Client: The target is bacterial 50S ribosomal protein L29: MTKKMTELTGAEVNKGVQASESGGTMITGAGIDFYKLLTIRQALQLQMVGMRMSSRLPQGTTLARRHLGLKGNKESLLRQVQELIDRIQAERAADAAERAADAD

My starting design is an 84-residue minibinder: SKKLKKKIKKIIKWTKENIEDIKKAFKSGKVIIIDDDDDDDDFSTAFKTVQKKKKKKNSKNDILQFLISPFESTLKSLIKFLNS

Here is the predicted structure of the unmutated complex.
């Protein structure tokens, strides 16, 4: 798998989260990646006050460096991750607005 | 300190936003992860319990709740700390 999580688009995330036949929500590749990105943000936020989400989950800086290939201290990494999430969320909202307009 | 409490209040706000982001992204009461067969990932332990096996247990044990649970637990701890 060579796809970088930093290249994730909001439209891909929306496609990776779909209603299933059984009435649940199906989460695939891009949807899973977005959840991981949200988790990394939370881990970084907690690291600011010396807390961890779980003893089994690496610290936010480790996650950001390992999974996102980002560099910097914890504050810089949090900023970069927040920017990624903000961009993806804006793209998701634009994609959803197009779908809603089409459904009307 | 004042600085620490200010940071914690900010993190509480962010945690609530994270929970809402997850709820919006993964709506409905059930979440079925299809592509969770990647076995070399820091997150794999967190995702293993969300596979189809919950189908037998019933729908009350919502997979979305598993995704939110670490964030909700964190939120409770932060609120307790701030209010103590």

How does it sit?

Consultant: All the structures and binding outcomes here are computed, not measured. The binder's first and third helices lie along the target helix bearing Y35, Q42 and V49. Its short strand pairs with target T25 and I27, while its second helix sets D42 and F43 against target L63 and H67. This design is our first reference, and any mutant that improves on the reference replaces it.

Client: Does I22K with D41M and D42V make it bind better?

Consultant: No, predicted binding is far worse. The mutations remove salt bridges to target K36 and R66 and put a charge where isoleucine meets target Y35. Any of these could matter, but the mutant has no reliable pose to inspect.

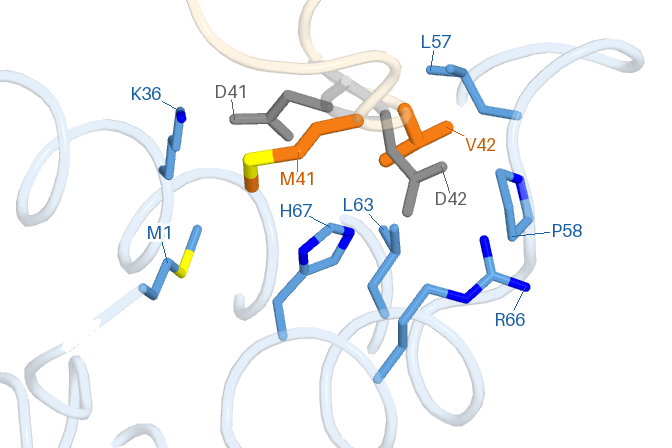
D42V and D41M near target K36, R66 and H67, with old side chains gray, new ones orange and target residues blue. Each close-up shows one of several predicted models, with close polar atoms joined by dashes; only those that persist from model to model count as bonds in the text.

Client: Do N18V, V31L and L78W reduce binding?

Consultant: Yes, the prediction is weaker, with an uncertain pose. Binder N18 hydrogen-bonds to target R41, Q42 and Q45, which valine's side chain cannot do. The other mutations add bulk beside target I27, L46 and M51, so the blame may be shared.

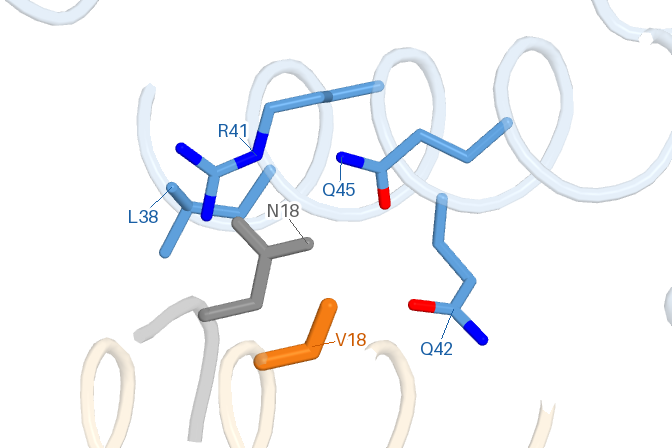
N18V beside target R41, Q42 and Q45.

Client: The F47M, F71N mutant and the reference bind about equally. True or false?

Consultant: False; it is expected to bind far worse. Both original phenylalanines touch target Y35, and binder F71 also covers target L38, T39 and M53. No convincing complex emerges, plausibly because so much nonpolar packing disappears.

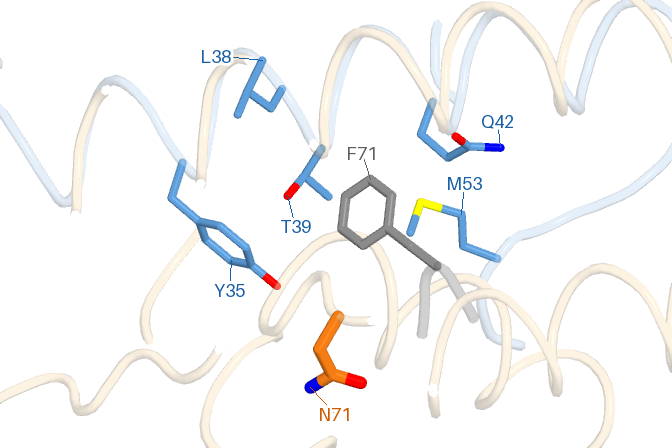
F71N overlaid on the reference pose, near target Y35, L38 and M53.

Client: True or false: A25T, F26H and F43M make a weaker binder.

Consultant: True, as modelled. Binder A25 touches target F34, binder F26 reaches target I27 and Y35, and binder F43 nestles among target I40, L57 and L63. Polar or flexible replacements may suit these greasy surfaces less well, though their placement is unresolved.

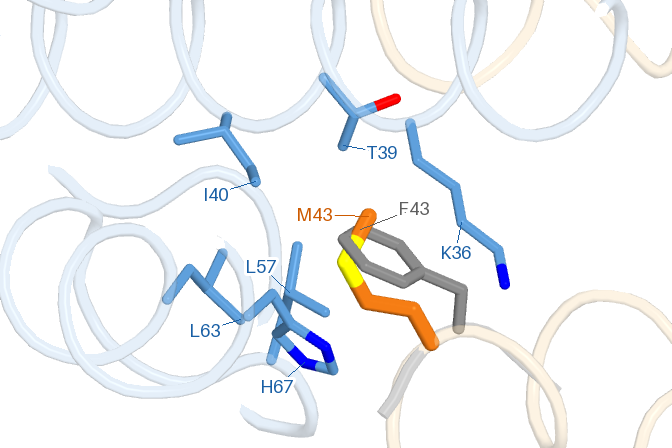
F43M among target I40, L57, L63 and H67.

Client: Does the D21E, V31K mutant show enhanced affinity?

Consultant: Yes, predicted affinity rises, and it becomes the reference. Binder E21 keeps the salt bridge to target R41. The strand pairing shifts: binder K31 and I33 take over the backbone hydrogen bonds to target T25 and I27 from binder K30 and I32. Either the longer acid or the new pairing could be responsible.

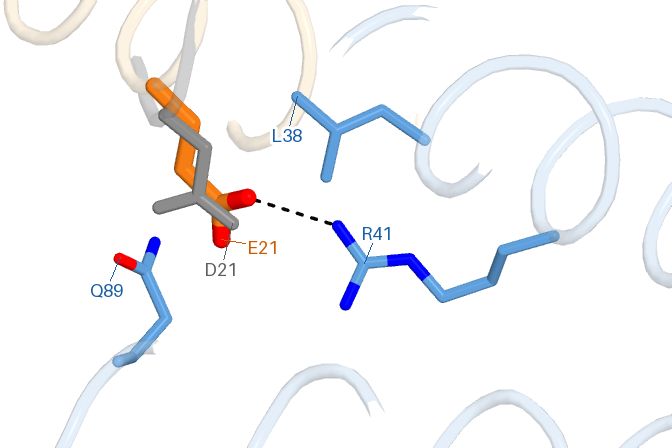
D21E near target L38, R41 and Q89.

Client: Does F43R with F71L improve binding?

Consultant: No, computed binding falls sharply, leaving no dependable pose. Arginine brings charge to a site lined by target I40, L57 and L63, while leucine offers less surface to target Y35 and M53. Both could hurt.

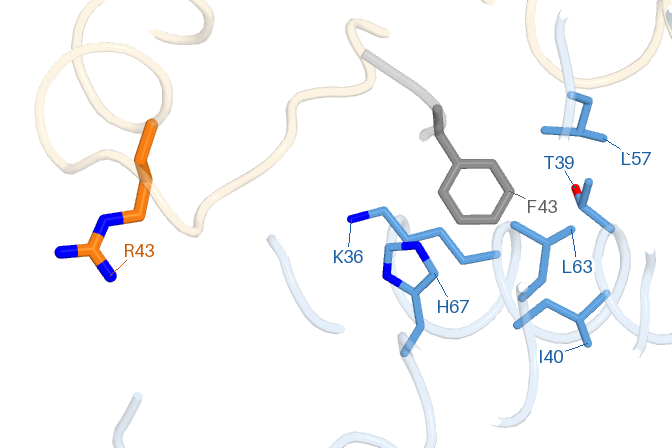
F43R overlaid on the reference pose, among target I40, L57 and L63.

Client: Do S28Y, F71I and L78M reduce binding?

Consultant: Yes, they are predicted to. Binder I71 keeps target Q42 and M53 but loses Y35, L38 and T39, and the backbone bonds from binder K31 and I33 disappear. That apparently outweighs the new contacts between binder Y28 and target G24 and T25. Binder M78 retains leucine's partners.

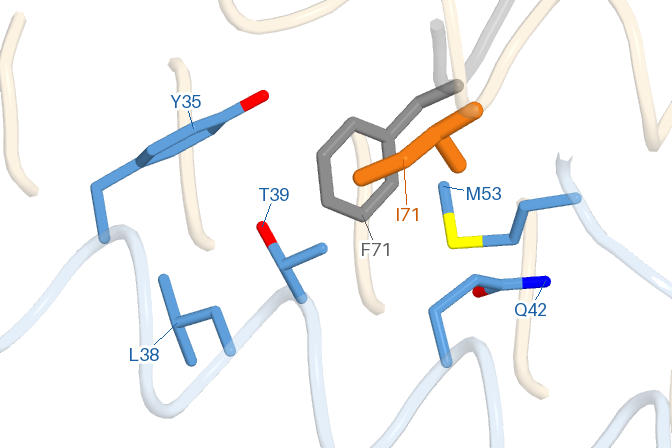
F71I beside target Y35, L38, T39, Q42 and M53.

Client: N18Y, E21R and L78W leave binding about equal to the reference. True or false?

Consultant: False; modelled binding is much poorer. Binder N18 and E21 both engage target R41, and the mutant substitutes a bulky ring and a like charge there, besides enlarging the residue by target L46. Crowding and repulsion are plausible, but the pose is too uncertain to tell.

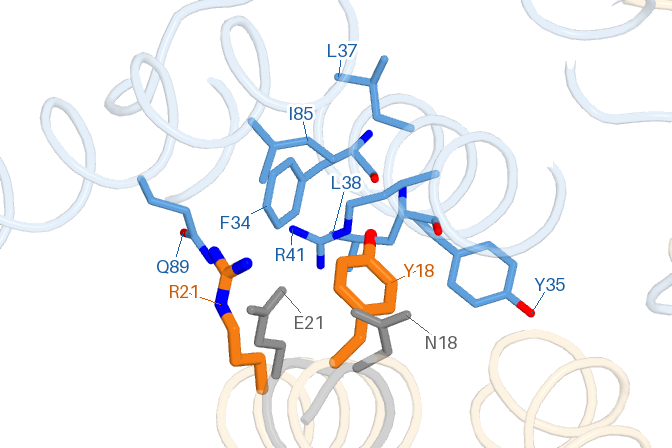
N18Y and E21R overlaid on the reference pose, near target F34, L38 and R41.

Client: True or false: N18Q, A25W and L78H weaken binding.

Consultant: True, by a large predicted margin, and no trustworthy pose remains. Glutamine may overreach asparagine's bonds to target R41 and Q42. Tryptophan needs room where alanine only grazes target V17 and R92, and histidine brings polarity to target L46 and M51.

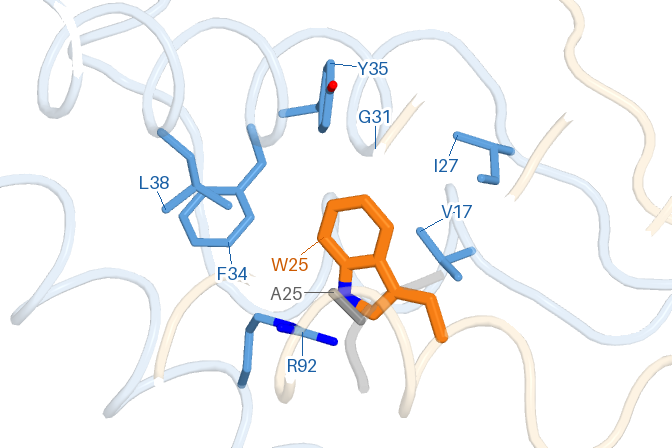
A25W near target V17, F34, Y35 and R92.

Client: Is affinity enhanced by W14Q, I32M and L67I?

Consultant: No, computed affinity is diminished. Binder position 14 moves from target Q45 to R41, and binder M32 adds target T25. However, target Y35 loses its backbone hydrogen bond from binder position 67 and its contact with binder F71, which may be the cost.

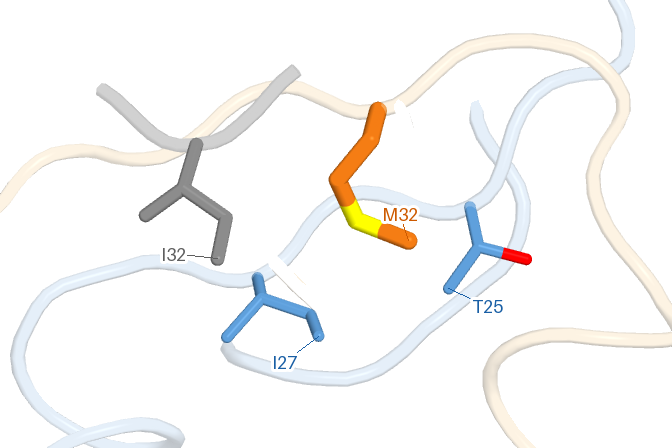
I32M beside target T25 and I27, with the old binder overlaid on the new pose.

Client: Do D42L, F47I and L67I make it bind better?

Consultant: No, it is expected to bind worse. Binder L42 finds nonpolar contacts but gives up aspartate's salt bridge to target R66 and hydrogen bond to H67. Binder I47 loses touch with target Y35 and K36, and binder F43 with target L63 and H67. The second helix seems less well seated.

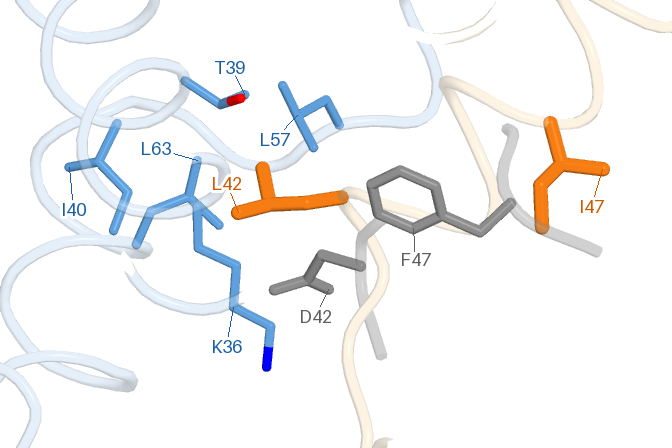
D42L and F47I near target K36, L57 and L63, with the old binder overlaid on the new pose.

Client: Does S28Y with T74F reduce binding?

Consultant: Yes, severely in the prediction. Binder S28 only brushes target T25, whereas binder T74 rests on target L46, where a ring might not fit. Without a credible pose, that remains a guess.

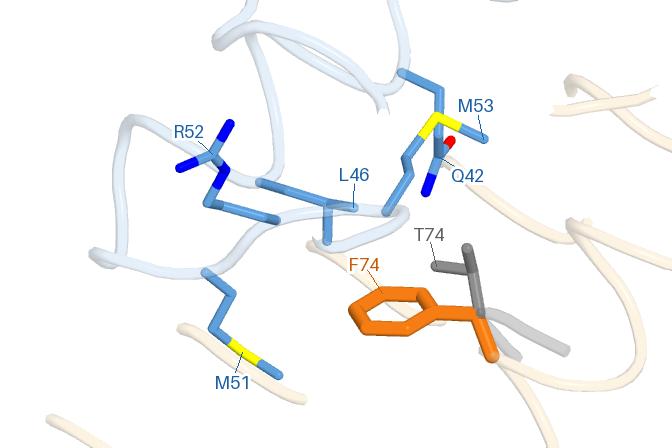
T74F near target Q42, L46 and M53.

Client: The W14M, V50Y, P70L mutant binds about as well as the reference. True or false?

Consultant: False; it is predicted to bind better and becomes the reference. Binder M14 touches target R41 as well as Q45, and binder L70 settles against target M53, which proline only skims. Binder E21 switches its salt bridge from target R41 to R92 and gains F34 and L38. Binder Y50 makes no lasting target contact, though no mutation can be credited alone.

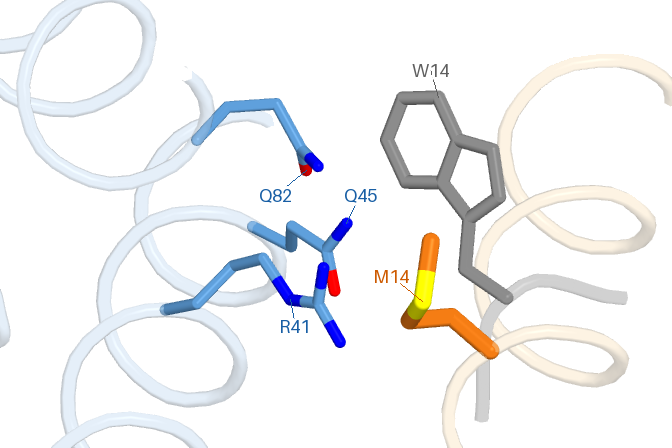
W14M near target R41, Q45 and Q82.

Client: True or false: I11Y, F71W and L78W make a weaker binder.

Consultant: True, according to the prediction. Binder W71 gains a hydrogen bond to target T39, and binder W78 spreads onto target Q45 and V49. Yet binder positions 7, 8 and 11 all lose target V49, suggesting that the larger rings displace the first helix.

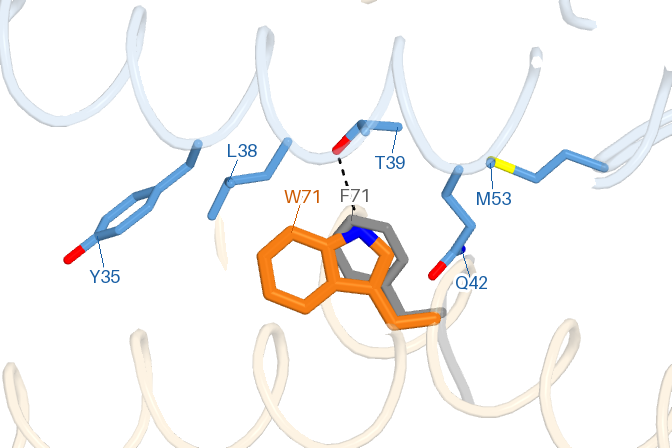
F71W beside target Y35, L38, T39 and Q42.

Client: Does the M14Q, D37Y, K53E mutant show enhanced affinity?

Consultant: Yes, modelled affinity is enhanced, making this the reference. Binder Q14 hydrogen-bonds to target R41. Two previously idle binder positions join in: Y37 lies against target G29 and I32, and E53 forms a salt bridge with target R56. Binder Q14 also appears in an earlier, losing mutant, so its companions probably matter.

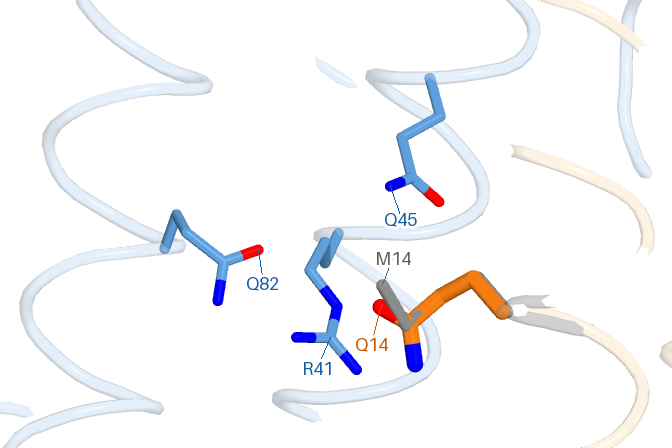
M14Q near target R41, Q45 and Q82.

Client: Do I11Q, E21W and I22S improve binding?

Consultant: No, predicted binding drops steeply. Binder W21 spreads over target V13, F34 and Y35 but forfeits the salt bridge to R92. Binder Q11 loses target V49, and binder S22 offers target Y35 less nonpolar surface. The added ring apparently cannot compensate.

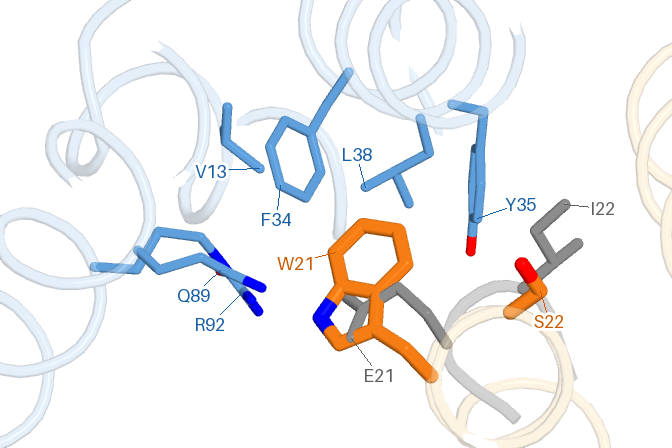
E21W and I22S near target F34, Y35, L38 and R92.

Client: Does S28Q with S77R reduce binding?

Consultant: No, computed binding holds about level, and the reference stays. Binder Q28 still only grazes target T25. Binder R77 leans on target M51 and hydrogen-bonds to the backbone of R52 and M53; the contacts don't explain why this brings no clear gain.

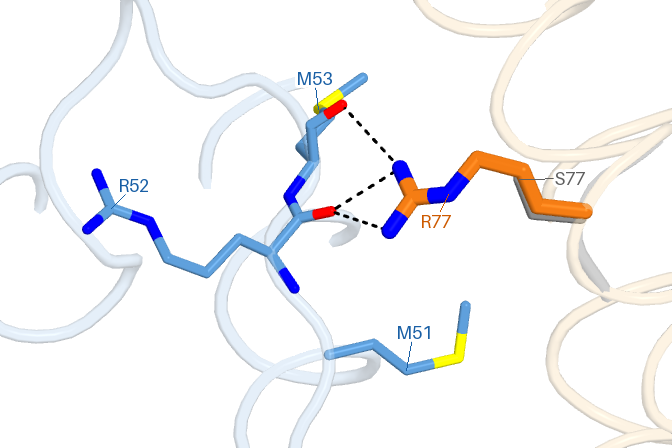
S77R beside target M51, R52 and M53.

Client: The K30T, T74W mutant and the reference bind about equally. True or false?

Consultant: False; it is expected to bind worse. Binder T30 remains peripheral, and binder W74 keeps target L46 while adding M53. Elsewhere, contacts with target V49, T25 and M26 are lost, perhaps because the bulky ring shifts the binder.

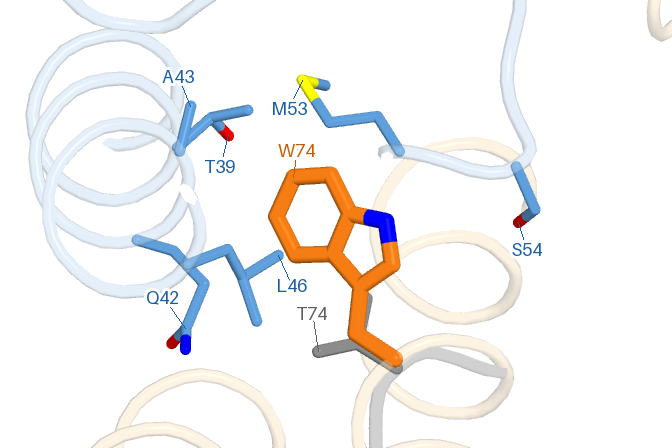
T74W near target Q42, L46 and M53.

Client: Which design is best overall?

Consultant: The one carrying W14Q, D21E, V31K, D37Y, V50Y, K53E and P70L. It has a confidently modelled interface and is predicted to bind far better than the start: SKKLKKKIKKIIKQTKENIEEIKKAFKSGKKIIIDDYDDDDDFSTAFKTYQKEKKKKNSKNDILQFLISLFESTLKSLIKFLNS

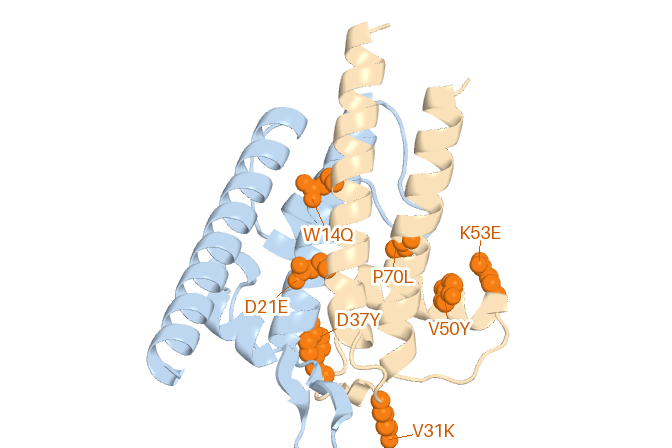
The final complex, with the target pale blue, the binder pale orange and side chains differing from the start as orange spheres.

Client: So what does this target want from a binder?

Consultant: The mutations come in groups, so single-position preferences are inferences. The predictions favor phenylalanines at binder 43, against target I40 and L63, and at 71, against target L38 and M53. Moderately sized nonpolar residues at binder 11, 22 and 78 cover target V49, Y35 and L46, while a strand pairs with target T25 and I27.

Around that core, they favor binder N18 for hydrogen bonds to target R41 and Q42, and acids at binder 21, 41, 42 and 53, facing target R92, K36, R66 and R56. They disfavor removing those acids, replacing the core phenylalanines, or putting large rings at binder 74 and 78, where added local contacts can come with losses elsewhere.